Student: The target is a protein-tyrosine-phosphatase from Alcaligenaceae: MSSEFSSTVILVLCTGNVCRSPMAEALLRYHLAEQNLKATVLSRGLAAPVGRSPHEHARKIAEARGVPIRSDKRASSVTGGDMAAASVIFVMDNEHRRDIQKNYPGSAGKTFLLGQWQNCEILDPIDKPESFFESVWAQCDEGAREWVGRLKKVGMLS

The starting minibinder is: SDLTAEEAFRFQAAIFADTEEEERLFIRIAERVAERYARRTGRPPELAYYDADALDEARREFERERRRLRQ

Co-folded model of the target and the binder:
């Protein structure tokens, strides 16, 4: 098996795919790499401004923390194909969960809050100052770390 | 691909339970929740595993019962 083979696909969603889910995607990749674990990580938006670069505060914070968002990342809308291919789906808040149940009911059982283990929803930082993005980064970081551990425990990561 | 109802149920249990005893507890709770879902909605109980509110109900009840077991 080549080192690029992966059977597990992690999909992370927020509304726009410009603030929260690009940061979470980078953090999930980081935590997987830290533990030498393999999975495909993708992020999409439920209502994405397709083609837009991630928010400048998100990029700046990610770069400062040594977990850069890929330079070629652009906002992309989620498709039914993305939902079907995902092994697990992370969302930021309960409004996202209700949207998934309505529009992709077969995916509800593999959809979880990224903030599940902190018992929190992760709020949209758009139109907020950089300090608010810092708090969102921290929530995504802790969520990603906890989830990588859980996915490993259940045998989805190797 | 999308999970079957049984696969979704087992995945939920695996995610939230830390031991085999807790997994069995989760399964018992999820079955009760699925029966309540069926009575409330008139739908087959296995469809509860595609319903986010029913899944949350199961998880929350599991967390309460698990705390009792760990005390």
């Amino acid at each position: 098996m080549s080192s690029e083979f992966s059977s597990t696909v992690i999909l992370v969603l927020c509304t726009g795919n410009v603030c929260r889910s690009p940061m979470a995607e980078a953090l999930l990749r980081y935590h997987l790499a830290e533990q030498n674990l393999k999975a495909t990580v993708l992020s999409r938006g439920l209502a994405a401004p397709v083609g837009r670069s991630p928010h400048e505060h998100a990029r700046k914070i990610a770069e400062a923390r040594g977990v850069p968002i890929r330079s070629d990342k652009r906002a992309s809308s989620v498709t039914g194909g993305d939902m079907a291919a995902a092994s697990v789906i992370f969302v930021m808040d309960n409004e996202h969960r209700r949207d998934i149940q309505k529009n992709y009911p077969g995916s509800a059982g593999k959809t979880f809050l990224l903030g599940q283990w902190q018992n929190c929803e992760i709020l949209d930082p758009i139109d907020k100052p950089e300090s608010f993005f810092e708090s969102v980064w921290a929530q995504c970081d802790e969520g990603a770390r906890e989830w990588v551990g859980r996915l490993k425990k259940v045998g989805m990561l190797s | 691909s999308d999970l079957t109802a049984e696969e979704a149920f087992r995945f939920q249990a695996a995610i939230f339970a830390d031991t085999e005893e807790e997994e069995r507890l989760f399964i018992r709770i999820a079955e009760r929740v699925a029966e309540r879902y069926a009575r409330r909605t008139g739908r087959p109980p296995e469809l509860a595993y595609y319903d986010a509110d029913a899944l949350d109900e199961a998880r929350r009840e599991f967390e309460r019962e698990r705390r009792r077991l760990r005390q």

All structures and shifts in binding here come from computational prediction, not from measurement.

In the binder, S1 hydrogen-bonds through its backbone to target A84 and K110, and R59 rests against target Q116. Does S1→G + R59→V make it bind better?

Tutor: No, predicted binding stays about the same, so the start remains our reference, the best design so far. G1 keeps both bonds, which need no side chain. V59 loses touch with the target, apparently at little cost.

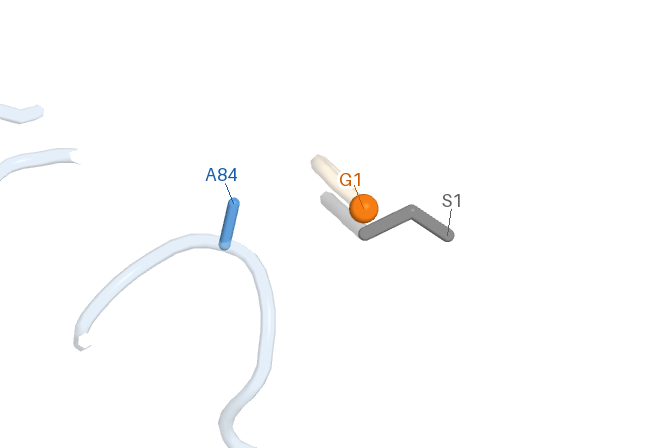
S1→G beside target A84, with the old side chain gray, the new one orange and target residues blue. Throughout, dashed lines are the polar contacts of just the one model drawn; the text follows the consensus of the predictions, so the two can differ.

Student: Binder Y50 lies against target G106. Would Y50→E likely compromise the hold?

Tutor: Unlikely; the hold is predicted to tighten, and this becomes the reference. E50 meets target P105 and binder L55 reaches target A108, though binder A52 loses a backbone bond to target R97. Removing the bulky ring may let the binder settle against this target helix.

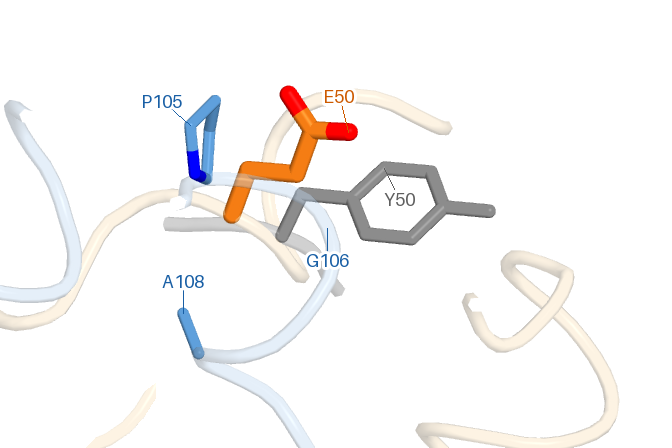
Y50→E with target P105, G106 and A108.

Student: Binder I15 nestles among target F112, W117, W147 and V154. In what direction, if any, would I15→V move binding?

Tutor: Predicted binding stays put, and so does the reference. Valine no longer reaches V154 but still touches the aromatic residues, which seems to be enough.

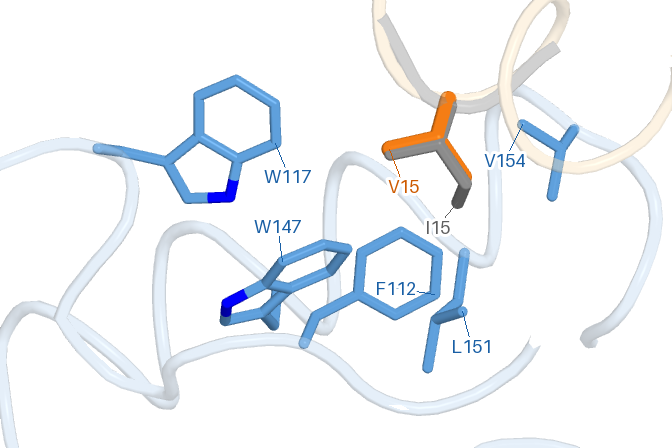
I15→V among target F112, W117, W147, L151 and V154.

Student: Binder D18 forms salt bridges with target R150 and K153, as binder D56 does with target R97. Does D18→Y + D56→Y impair binding?

Tutor: Yes, predicted binding is severely impaired, so both aspartates stay. The binder cannot be placed reliably, leaving its new contacts unknown. Lost charge pairing is a likely cause, but this trial cannot say which change matters more.

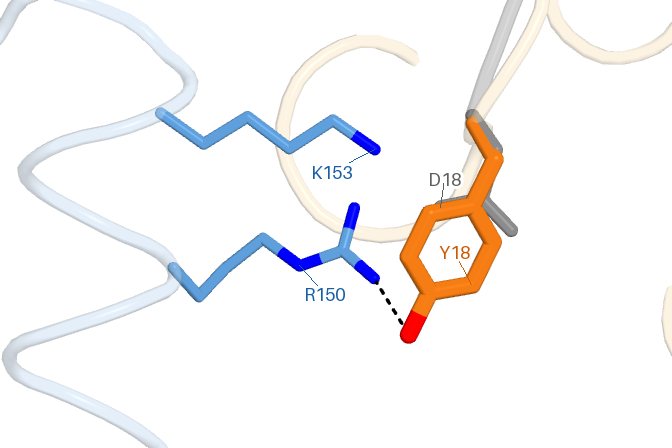
D18→Y with target R150 and K153.

Student: Binder F9 and I27, in the first and second helices, make no lasting target contact. What happens if we go with F9→K + I27→L?

Tutor: Predicted binding improves, and both changes enter the reference. Neither new residue engages the target. Elsewhere, binder L3 gains a backbone bond to target G106 and contact with G109, while binder A14 and I15 leave target V154. The effect may be indirect; the contacts neither explain it nor single out either change.

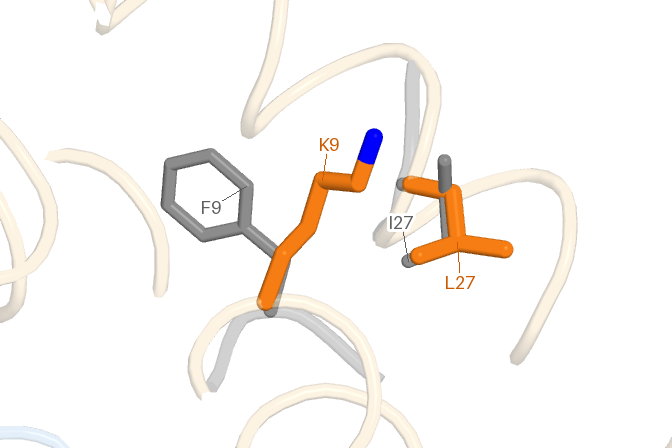
F9→K + I27→L, with no target residue near enough to draw.

Student: Binder F11 sits against target V88, K110, F112 and M156. Does F11→D give better binding?

Tutor: No, it is predicted to bind far worse, and the reference keeps F11. Aspartate makes no stable contact there. This largely greasy patch probably needs a hydrophobic partner, and burying a charge against it would be costly.

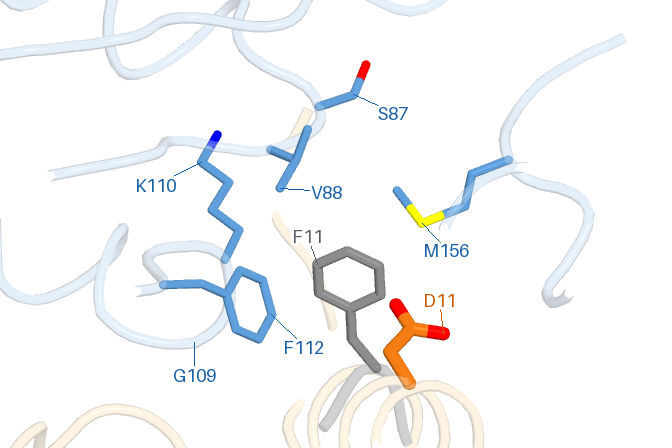
F11→D with target S87, V88, G109, K110, F112 and M156.

Student: Binder D2 touches target G106, and binder E50 touches target P105. Would D2→R + E50→Y loosen the binder's grip?

Tutor: Yes, the modelled grip weakens, so neither is kept. R2 only grazes target A84 and G106, and Y50 returns to G106. Binder L3 loses its backbone bond, although binder I15 regains target V154. This fits the earlier preference for glutamate over tyrosine, but R2 may contribute too.

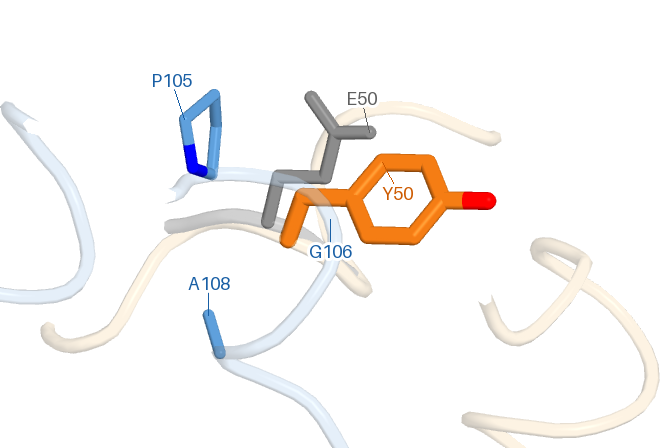
E50→Y with target P105, G106 and A108.

Student: Binder A52, in the fourth helix, has just a backbone hydrogen bond to target Q101. Which way, if any, would A52→F move binding?

Tutor: Upward, in the prediction, giving a new reference. F52 keeps that bond and lays its ring against target R97, I100, Q101, A108 and T111. It probably fills space that alanine leaves empty, outweighing the loss of binder D51's hydrogen bond to Q101. Binder A14 also regains target V154.

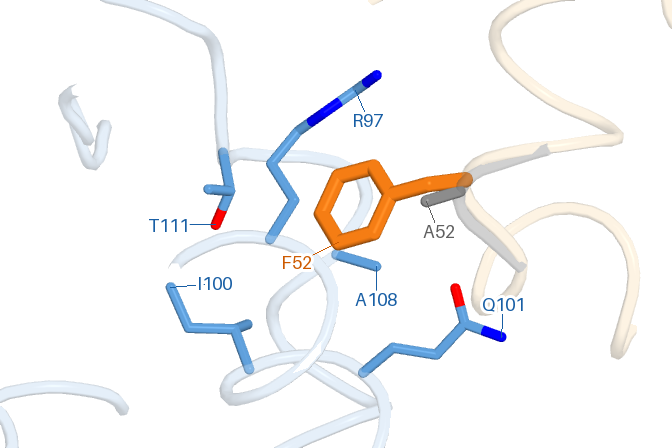
A52→F among target R97, I100, Q101, A108 and T111.

Student: Binder L55 leans on target A108. Does L55→I impair binding?

Tutor: No, computed binding is left intact, and the reference stands. Isoleucine also touches A108, though binder F52 loses target I100. This small contact seems to accept either hydrophobic shape.

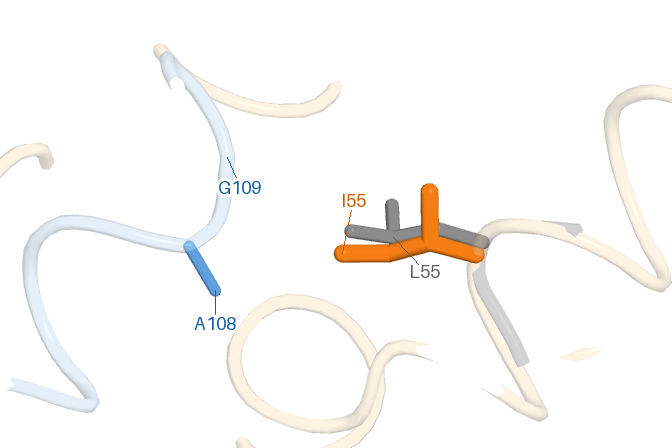
L55→I beside target A108 and G109.

Student: Binder F16 contacts target F112, Q116 and W117, while F52 covers the target patch around I100. What happens with F16→Y + F52→S?

Tutor: Predicted binding gets weaker, so both phenylalanines stay. Y16 keeps the same partners. S52 still touches target R97 and Q101 and adds a hydrogen bond to the latter, but gives up I100, A108 and T111. That lost packing is a plausible cause, though a cost from Y16 cannot be excluded.

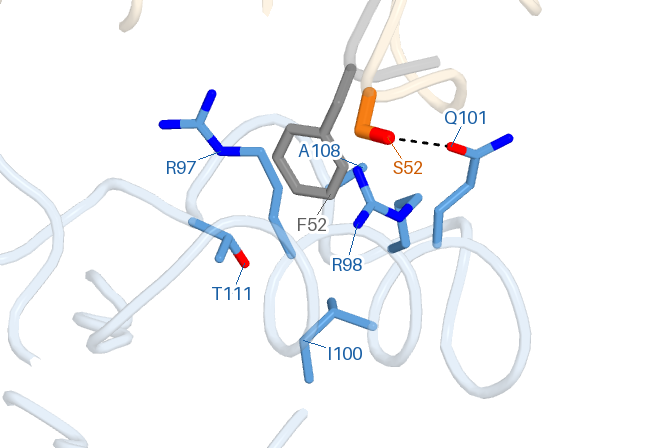
F52→S with target R97, R98, I100, Q101, A108 and T111.

Student: Binder E50 now rests on target P105 and G106. Does E50→R make the design bind better?

Tutor: No, expected binding is about the same, and E50 stays. Arginine keeps both contacts and adds a backbone bond to target Q101. Since reversing the charge is tolerated, glutamate's advantage over tyrosine is probably not electrostatic.

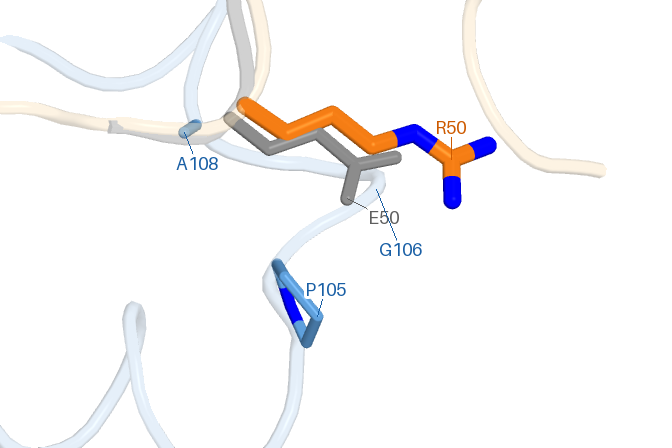
E50→R near target P105, G106 and A108.

Student: Starting from those same glutamate contacts, would E50→N compromise the hold?

Tutor: Unlikely; the predicted hold is much the same, so the reference is unchanged. N50 touches target G106 and hydrogen-bonds with Q101, A108 and G109, while binder D2 gains polar links to target S107 and K110. However, binder L3 and L55 lose their packing against target G109 and A108, respectively. The gains and losses may cancel.

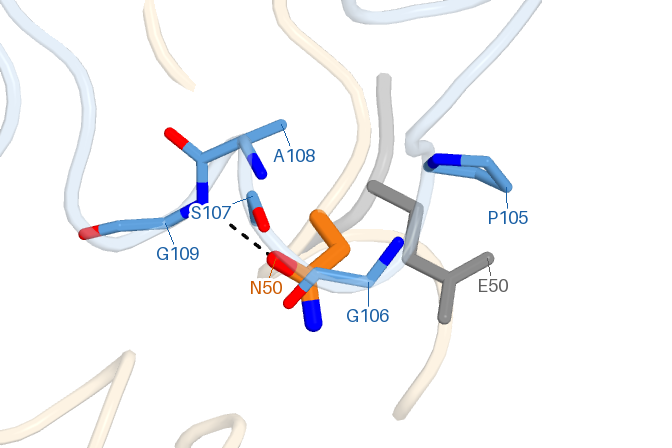
E50→N with target P105, G106, S107, A108 and G109.

Student: Binder D56 pairs with target R97. In what direction, if any, would D56→E shift binding?

Tutor: Modelled binding stays level, and D56 is retained. The longer glutamate preserves the salt bridge and also lies along R97, suggesting that either acid can serve here.

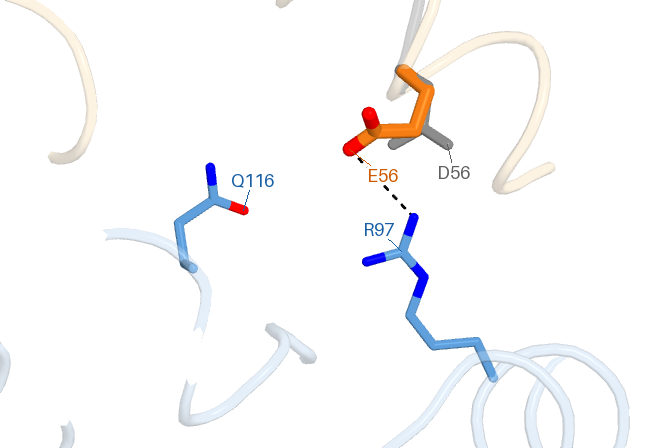
D56→E beside target R97 and Q116.

Student: Binder D51, in the loop before the fourth helix, now only brushes target Q101. Does D51→P impair binding?

Tutor: Yes, predicted binding is impaired, and the change is dropped. Proline brushes Q101 too, but binder A14, E50 and L55 lose target V154, P105 and A108, respectively. Its rigid backbone may distort the loop and displace the neighbouring helices.

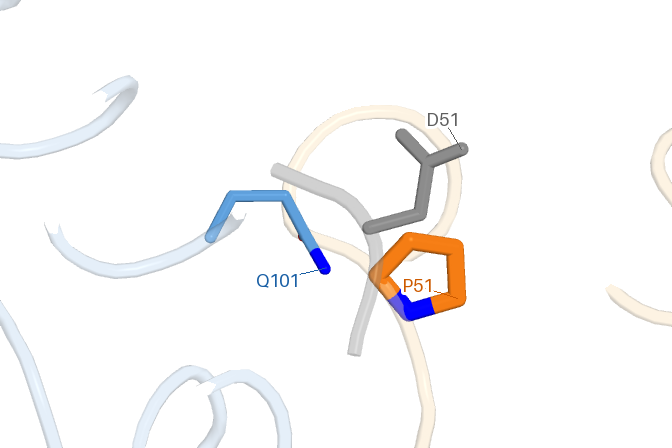
D51→P near target Q101.

Student: Binder A14 touches target V154. What happens to binding with A14→R?

Tutor: Nothing really; it is predicted to be roughly unchanged, and A14 stays. Arginine trades that packing for a hydrogen bond to the backbone of V154, apparently an even exchange.

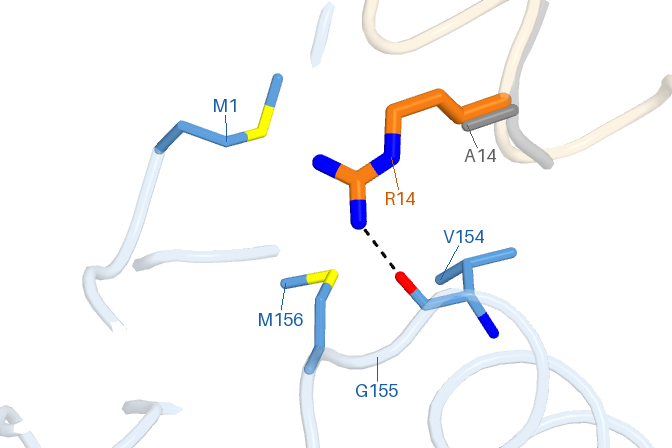
A14→R with target M1, V154, G155 and M156.

Student: Binder E50 contacts target P105 and G106, while binder R59 skims target Q116. Does E50→N + R59→Q improve binding?

Tutor: No, computed binding stays about the same, and the reference holds. N50 touches P105 and makes a backbone bond to target Q101, while Q59 still only skims Q116. Neither position seems to need its charge.

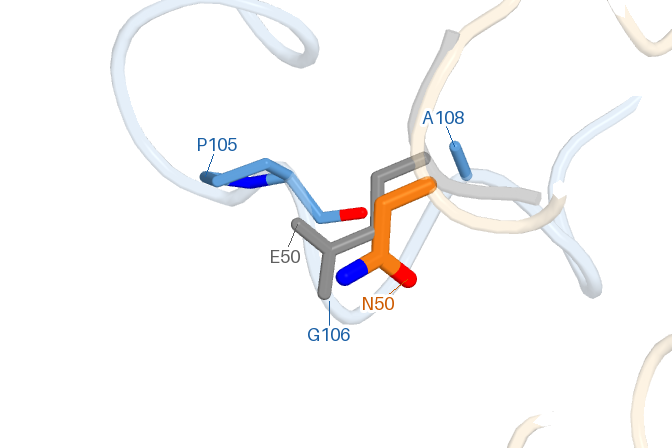
E50→N beside target P105, G106 and A108.

Student: Which design comes out best overall?

Tutor: The one carrying F9→K + I27→L + Y50→E + A52→F. It is predicted to bind far better than the start, with a confidently modelled interface: SDLTAEEAKRFQAAIFADTEEEERLFLRIAERVAERYARRTGRPPELAYEDFDALDEARREFERERRRLRQ

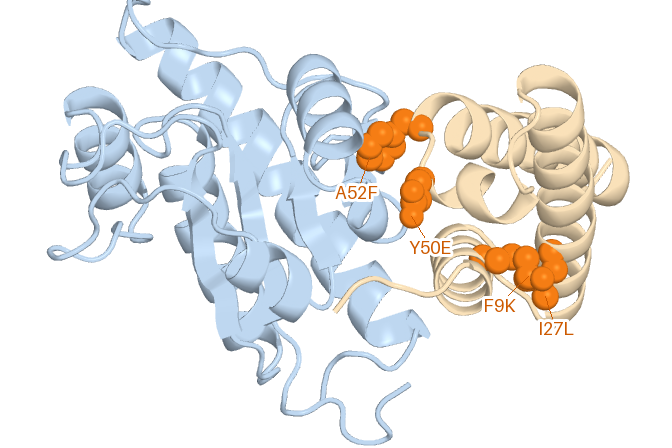
The whole final complex, with the target pale blue, the binder pale orange and side chains that differ from the start as orange spheres.

Student: So what does this target want from a binder?

Tutor: The predictions favor hydrophobic packing from the binder's first and fourth helices. In the first, F11 covers the target patch around V88 and F112, while isoleucine or valine at 15 and an aromatic ring at 16 meet target F112 and W117. In the fourth, phenylalanine at 52 covers the target patch around I100 and T111, with leucine or isoleucine nearby at 55.

They also favor keeping acids at binder 18, facing target R150 and K153, and at binder 56, facing target R97, although their removal is only tested jointly. Likewise, binder K9 and L27 are supported only as a pair. Binder position 50 accepts glutamate, arginine or asparagine, and 1, 14 and 59 tolerate the changes tried.

On the binder, the predictions argue against aspartate at 11, tyrosine at 50, proline at 51, a small side chain at 52, and replacing both salt-bridging acids with tyrosine.